Designing a minibinder against calpastatin

The target is calpastatin, or possibly a single domain of it. Its binding site spans several helices and loops, where aromatic, leucine and proline side chains lie among serines and positively charged residues.

Target sequence: MKSASDPFDLKRFVYAQAPVYRSVVEELRAGRKRGHWMWFVFPQLRGLGSSPLAVRYGISSLEEAQAYLQHDLLGPRLHECTGLVNQVQGRSIEEIFGPPDDLKLCSSMTLFARATDANQDFVALLAKYYGGGEDRRTVALLAVT

The binder has 63 residues in three helices, with a largely acidic loop joining the first two.

Starting sequence: MSEENKRMIAILMRRLMELMPDEEDADEYYAEVAGVDPSEGYDPERDREMESLLDMISELEDQ

Structure prediction before any mutation:
């Protein structure tokens, strides 16, 4: 529930990540996602997916993405996971994540690259795996909000 | 948050992932690119069950 101390209810990500975060790091170091954690480890802008999970863990706005990155736990975790993906060698993003998560990752990195000036790792991921392309759907949604 | 509430959240999250694993939860655009009819993923009974589980998780998070 949103509160004055957590206006975007970011604790929903903290609690979802807690039981699995160690596994997330291990899988990304190995260069292959195996568990089900995409929605709350690499969140995307709300409006791209329609399932209850996509809605619950959708980022509502650029302001929420900024707050996510400023969060003492969530921000460092997203940078850590992004860095691990950037360090994988010899695999395509489809081999690391598999469909549809490979497209979800592009959406997530597009969002967060626009949420902070300290975005070198997000931009590097887009360059390495997506030819520097952004998710056009995310860009379009951000332009109307 | 109590250790019991953390354990319950983890159980409920696992049930959610069994209902809709990451690989089955594609957005509409991806479904069209992959050659899947987007309406085949629409299941309002499953959606209501997932929403109920998420409500339970949200209540535990607020304790």

All structures and all gains or losses in binding are computed, and none has been checked by experiment. Each trial edits the running best, initially the starting design, and is compared with it.

1. What happens when binder Glu24, in the loop, changes to Asp? Prediction: The edit is deleterious. Glu24 has no stable partner, and the shorter Asp only grazes target Pro100. Other contacts shift: binder Asp27 and Tyr29 gain hydrogen bonds, while binder Met17 and Pro21 lose target Leu53 and His36, respectively. The cost may come from this rearrangement.

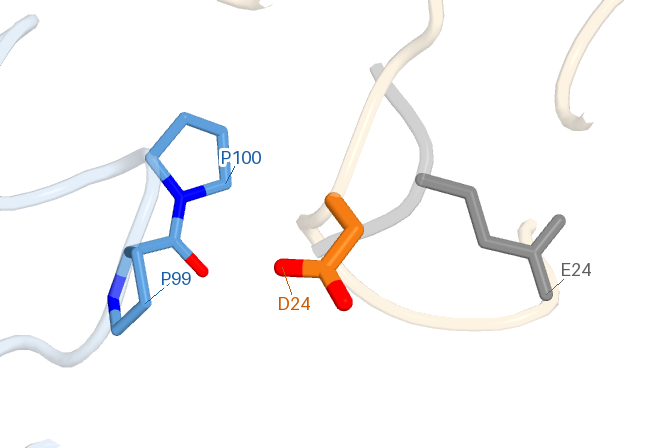
Binder Glu24 to Asp, with the old side chain gray, the new one orange, and target Pro99 and Pro100 blue. These views use one predicted model apiece and draw its polar contacts as dashes; a bond that most other predictions lack is treated as absent in the text.

2. How does Met20 to Ile, early in the binder's loop, fare? Prediction: It is deleterious. Met20 rests against target Ser51, whereas Ile reaches His36, Trp39 and Leu53. That seems a suitable setting for a hydrophobic side chain, but binder Pro21 leaves target His36 and binder Asp22 loses its salt bridge to target Lys33, which may outweigh the new packing.

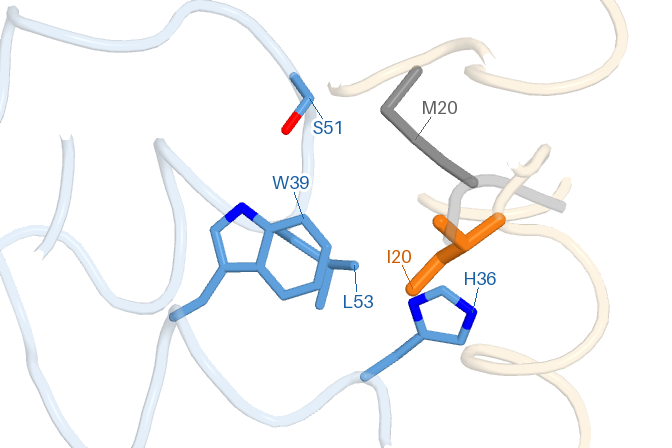
Binder Met20 to Ile beside target His36, Trp39, Ser51 and Leu53.

3. What follows from Glu51 to Gln, Leu54 to Ile and Glu61 to Leu in the binder's third helix? Prediction: Together they are strongly deleterious. Originally, Glu51 and Leu54 touch target Pro52, Leu54 also meets Arg56, and Glu61 forms a salt bridge with that arginine. The variant cannot be placed reliably on the target, so its contacts are unknown.

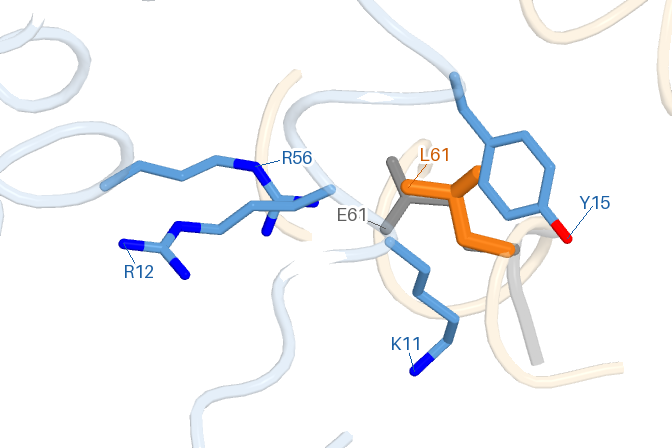
Binder Glu61 to Leu, overlaid on the earlier pose, with target Lys11, Arg12, Tyr15 and Arg56.

4. What does binder Glu61 to Val do alone? Prediction: The effect is strongly deleterious. Glu61 lies against target Arg12 and Tyr15 and pairs with Arg56, although it is also near the like-charged Asp9. Valine cannot form the salt bridge and is poorly suited to helices. Either could matter, but there is no dependable model of this complex.

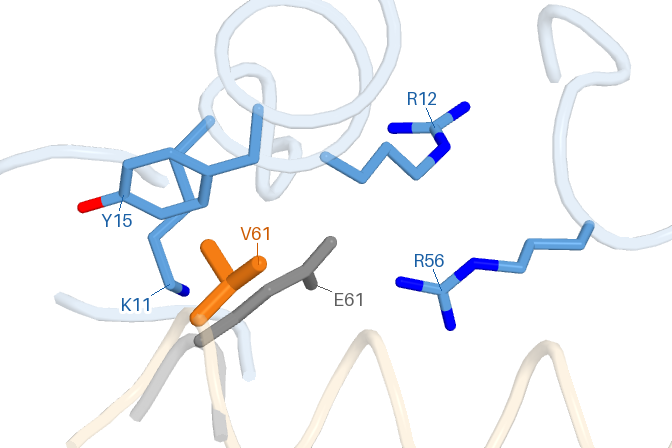
Binder Glu61 to Val, overlaid on the earlier pose, with target Lys11, Arg12, Tyr15 and Arg56.

5. What if Ala26 in the binder's loop changes to Ser? Prediction: This is deleterious. The alanine methyl sits against target Pro100, while the more polar serine only brushes Ser50 and Ser51. Binder Asp27 gains hydrogen bonds to target Ser51, but these apparently do not repay the lost packing and the broken salt bridge between binder Asp22 and target Lys33.

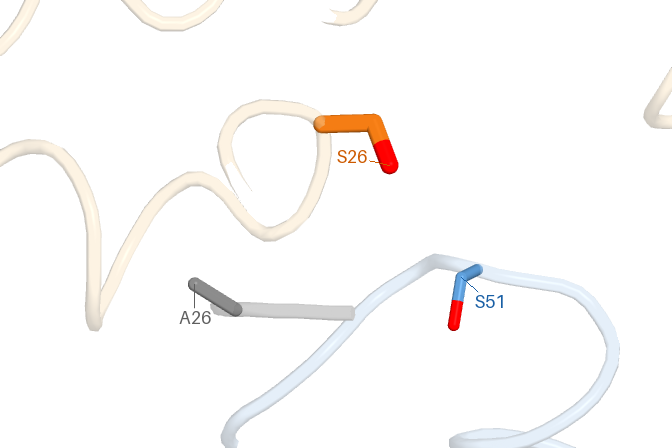
Binder Ala26 to Ser near target Ser51, with the old binder overlaid on the new pose.

6. How does the binder respond to Glu23 to Tyr in its loop, with Glu28 to Val and Tyr30 to Leu in its second helix? Prediction: The combination is strongly deleterious. Positions 23 and 28 make little contact before or after. Tyr30, however, lies against target Pro99, Pro100 and Leu103, and Leu keeps none of these contacts. Losing the broad ring is a plausible cause, though it is not tested separately.

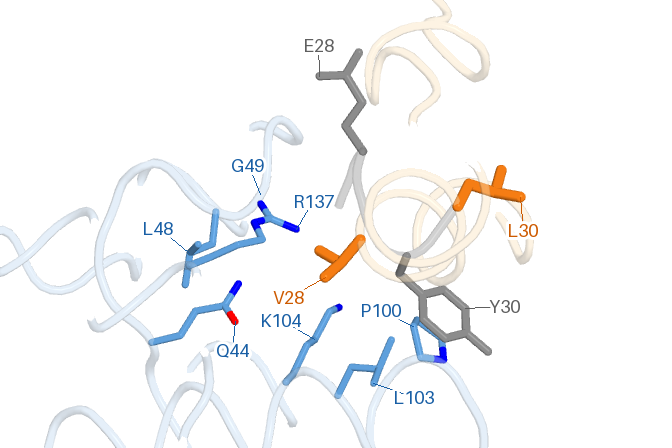
Binder Tyr30 to Leu and Glu28 to Val, with target residues including Leu48, Pro100, Leu103 and Arg137.

7. What comes of pairing Met20 to Ile with Glu61 to Leu in the binder? Prediction: The pair is strongly deleterious. The edits replace the side chain touching target Ser51 and remove the charge that pairs with target Arg56. No trustworthy binding arrangement emerges, so new contacts cannot explain the result.

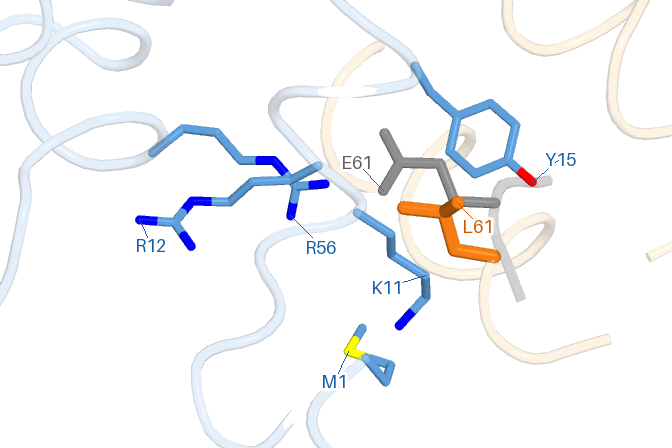
Binder Glu61 to Leu with target Met1, Lys11, Arg12, Tyr15 and Arg56.

8. And what does binder Glu61 to Leu do by itself? Prediction: It too is strongly deleterious, and the binder's placement is again uncertain. Leucine suits helices, so poor helix formation is unlikely to explain both this result and the valine one. The starting design may instead depend on the salt bridge to target Arg56.

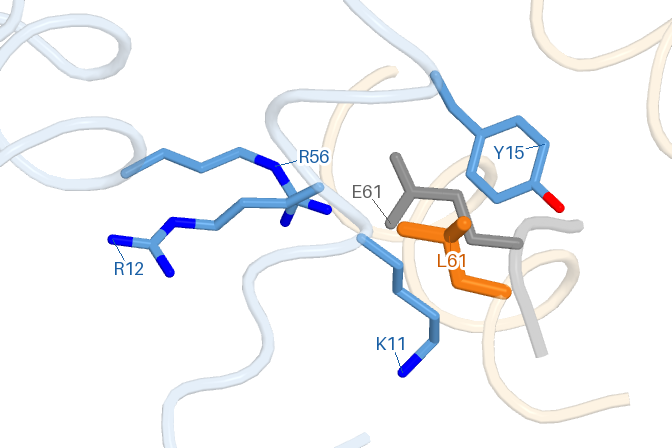
Binder Glu61 to Leu beside target Lys11, Arg12, Tyr15 and Arg56.

9. What is the effect of Lys6 to Glu in the binder's first helix, with Met20 to Ile and Asp25 to Phe in its loop? Prediction: The set is beneficial and becomes the running best. Glu6 meets target Tyr15, where Lys had no lasting contact. Ile20 trades target Ser51 for His36, Trp39 and Leu53, and its backbone hydrogen-bonds to His36. Position 25 gives up hydrogen bonds to target Trp39, Ser51 and Lys104 to lay a ring against Pro99 and Pro100. Aromatic rings pack well on proline, but no single edit can take the credit, and Ile20 alone is deleterious in trial 2.

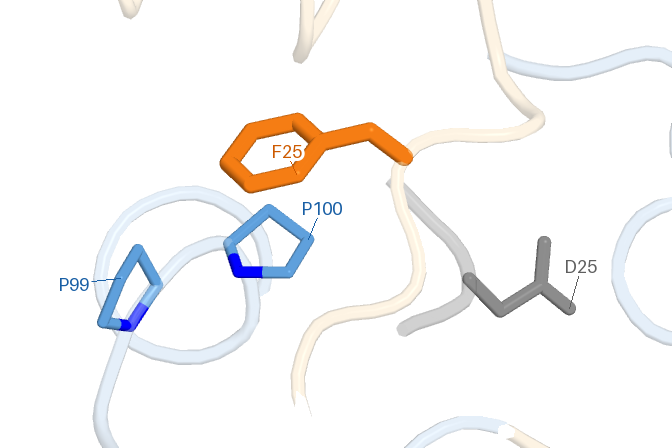
Binder Asp25 to Phe beside target Pro99 and Pro100, with the old binder overlaid on the new pose.

10. How does binder Glu61 to Leu fare in this running best? Prediction: Here it is beneficial, and it is carried forward. Leu lies against target Lys11, Arg12 and Tyr15, whose long carbon chains and ring offer nonpolar surface. The salt bridge to target Arg56 goes, but so does the like-charge approach to Asp9. Perhaps the edits of trial 9 anchor the binder well enough to make that bridge dispensable, which would explain the contrast with trial 8.

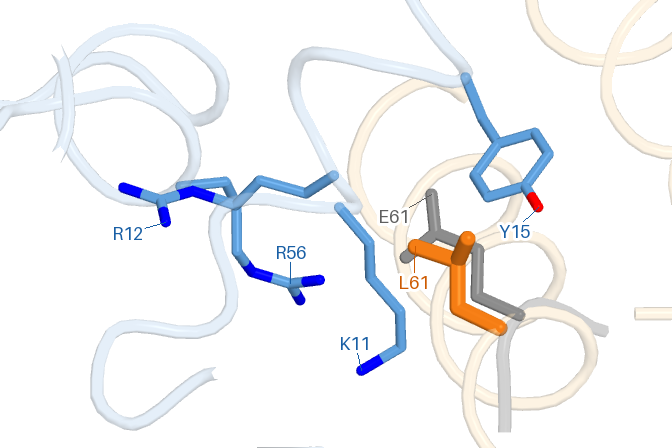
Binder Glu61 to Leu among target Lys11, Arg12, Tyr15 and Arg56.

11. What does Val33 to Leu do in the binder's second helix? Prediction: The edit is neutral, and Val33 stays. Valine sits against target Leu103, which the larger leucine only skims. Binder Glu28 also loses its hydrogen bond to target Ser50, with no evident cost.

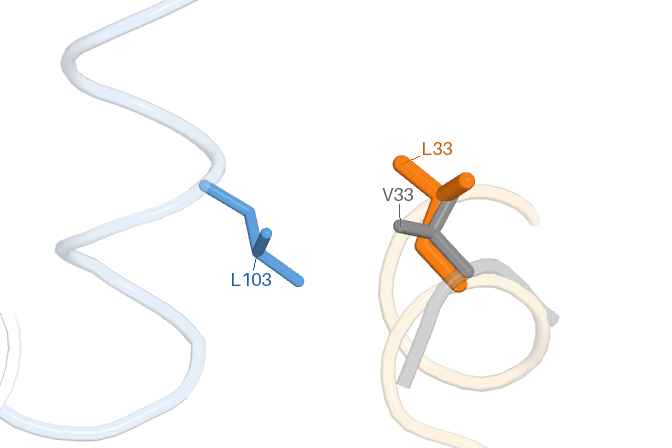
Binder Val33 to Leu beside target Leu103.

12. What happens with Asp27 to Asn in the binder's loop and Asp55 to Glu in its third helix? Prediction: The result is strongly deleterious. Asp27 hydrogen-bonds to the backbone of target Ser50 and Ser51 and to the Ser51 side chain, whereas Asn bonds to the Leu48 backbone instead. Glu55 loses the salt bridge that Asp55 makes with target Arg56. Both edits look conservative, yet each disrupts a polar contact, and either could contribute.

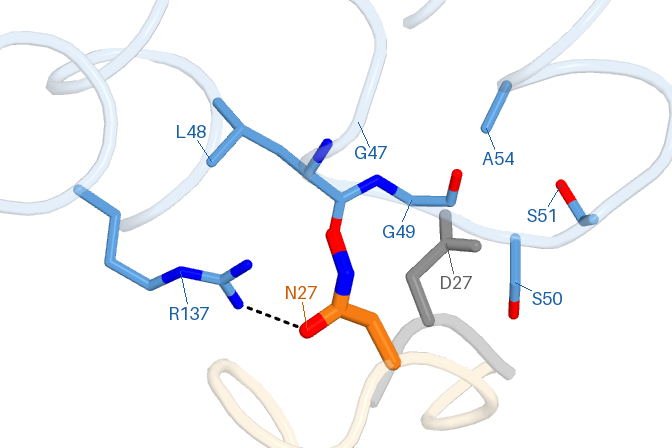
Binder Asp27 to Asn, with target residues including Leu48, Gly49, Ser50 and Ser51.

13. What about binder Asp27 to Tyr alone? Prediction: This edit is strongly deleterious. The ring rests on target Ser50 and Ser51 without making aspartate's hydrogen bonds, and binder Met17, Ile20 and Asp22 lose theirs to target His36. Together with the Asn variant, this suggests that the target loop prefers a small, charged hydrogen-bond acceptor.

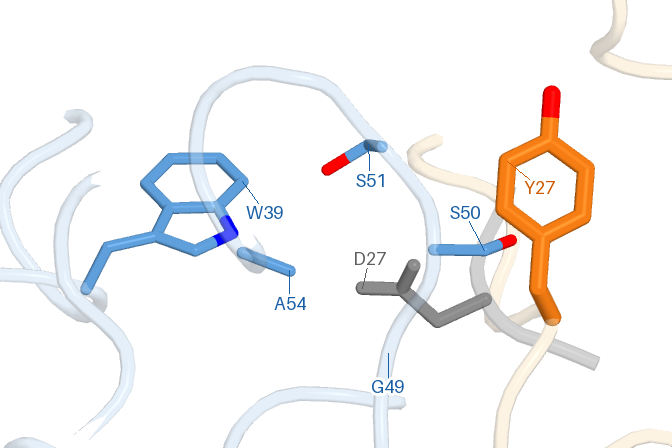
Binder Asp27 to Tyr with target Trp39, Gly49, Ser50, Ser51 and Ala54.

14. How does Glu28 to Gln in the binder's second helix turn out? Prediction: It is deleterious. Glu28 hydrogen-bonds to target Ser50, while Gln finds no regular partner. That bond also disappears in the neutral trial 11, so the cost may lie more in the missing charge, or in the lost bond from the binder's Met17 backbone to target His36.

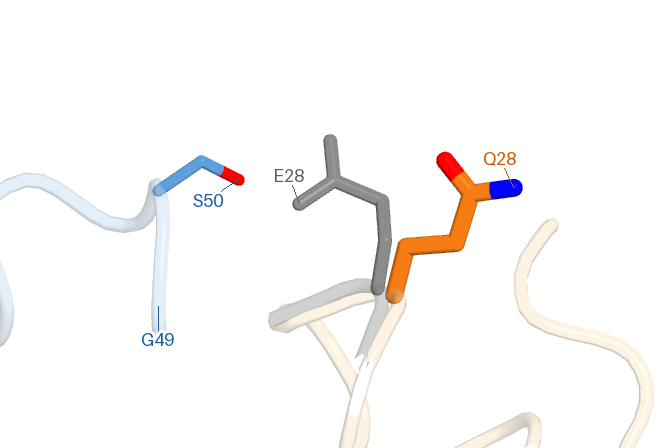
Binder Glu28 to Gln beside target Gly49 and Ser50.

15. What do Glu24 to Asp in the binder's loop and Leu54 to Ile in its third helix do together? Prediction: They are beneficial, and both join the running best. Asp24 keeps the salt bridge to target Lys104 but leaves Trp39. Ile54 keeps target Pro52 and Arg56 but leaves Leu53 and Tyr57. Meanwhile binder Ile20 moves from target Trp39 to Phe40, and binder Tyr30 gains packing with target Pro100 and a hydrogen bond to Gln44. The benefit may therefore be indirect, and it cannot be assigned to either edit.

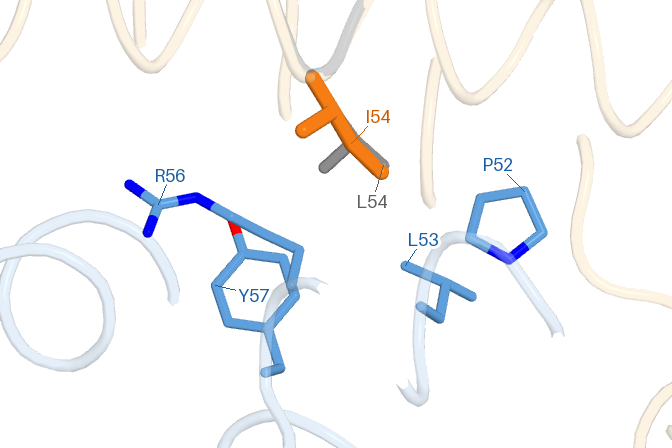
Binder Leu54 to Ile with target Pro52, Leu53, Arg56 and Tyr57.

16. What results from Tyr29 to Ala in the binder's second helix? Prediction: The change is deleterious. Tyr29 spans target Leu48, Asp135 and Arg137 and hydrogen-bonds to Asp135. Alanine keeps only Leu48, adding a backbone hydrogen bond there. The tyrosine's reach and polar tip probably both count.

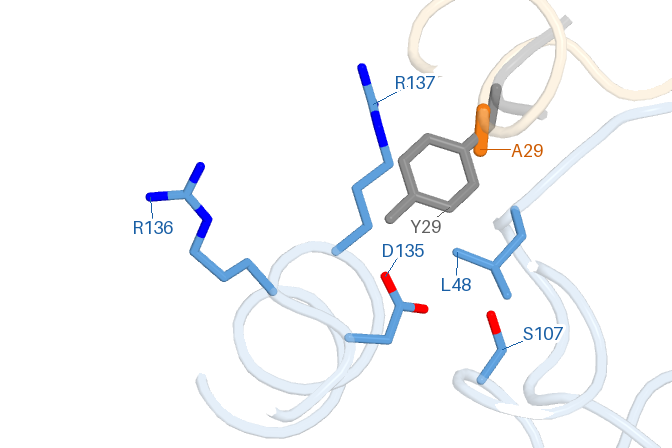
Binder Tyr29 to Ala, with target residues including Leu48, Asp135 and Arg137.

17. What is the effect of Pro21 to Tyr in the binder's loop with Asp62 to Gln in its third helix? Prediction: The two are strongly deleterious. Pro21 has only a glancing contact with target His36, as does Asp62 with target Lys11, and the variant has no reliable placement. These contacts do not explain the loss, though proline's rigidity may help shape the loop.

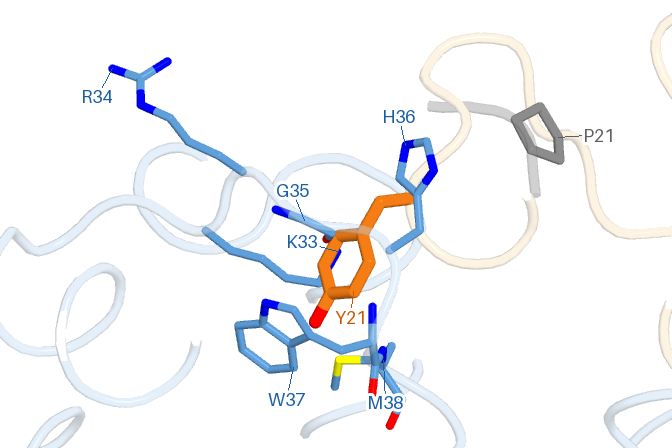
Binder Pro21 to Tyr, overlaid on the earlier pose, with target Lys33 through Met38.

The overall best is the design from trial 15, which is predicted to bind far better than the start. It carries Lys6 to Glu, Met20 to Ile, Glu24 to Asp, Asp25 to Phe, Leu54 to Ile and Glu61 to Leu.

Final sequence: MSEENERMIAILMRRLMELIPDEDFADEYYAEVAGVDPSEGYDPERDREMESLIDMISELLDQ

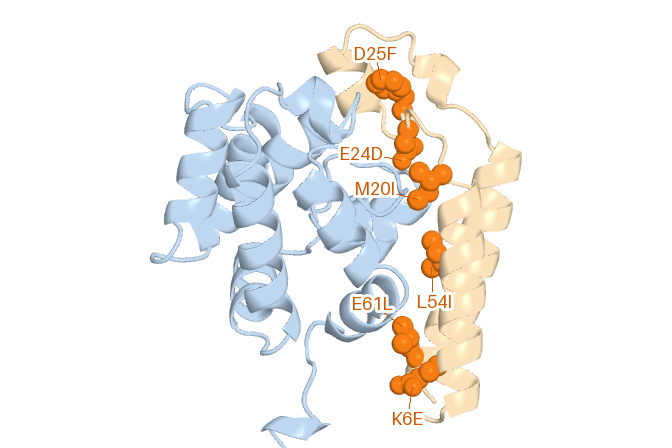
The final complex, with the target pale blue, the binder pale orange, and side chains that differ from the start as orange spheres.

The predictions favor a binder that combines precise polar contacts with broad nonpolar packing. The polar contacts come from short acidic side chains: Asp27 against target Ser50 and Ser51 and, with less direct support, Asp24 against target Lys104. Aromatic rings are favored nearby, with binder Phe25 on target Pro99 and Pro100, binder Tyr30 on target Pro100 and Leu103, and binder Tyr29 reaching target Asp135 and Arg137. Hydrophobic binder residues Met13, Met17 and Ile20 cover the area around target His36 and Phe40, while binder Met50 and Ile54 cover target Pro52.

Leucine at binder position 61 is favored against target Lys11, Arg12 and Tyr15, but only once the edits at positions 6, 20 and 25 are present. The predictions argue against replacing binder Asp27, neutralizing Glu28 or trimming Tyr29 and, on the weaker evidence of combined edits, against replacing Tyr30 or Pro21.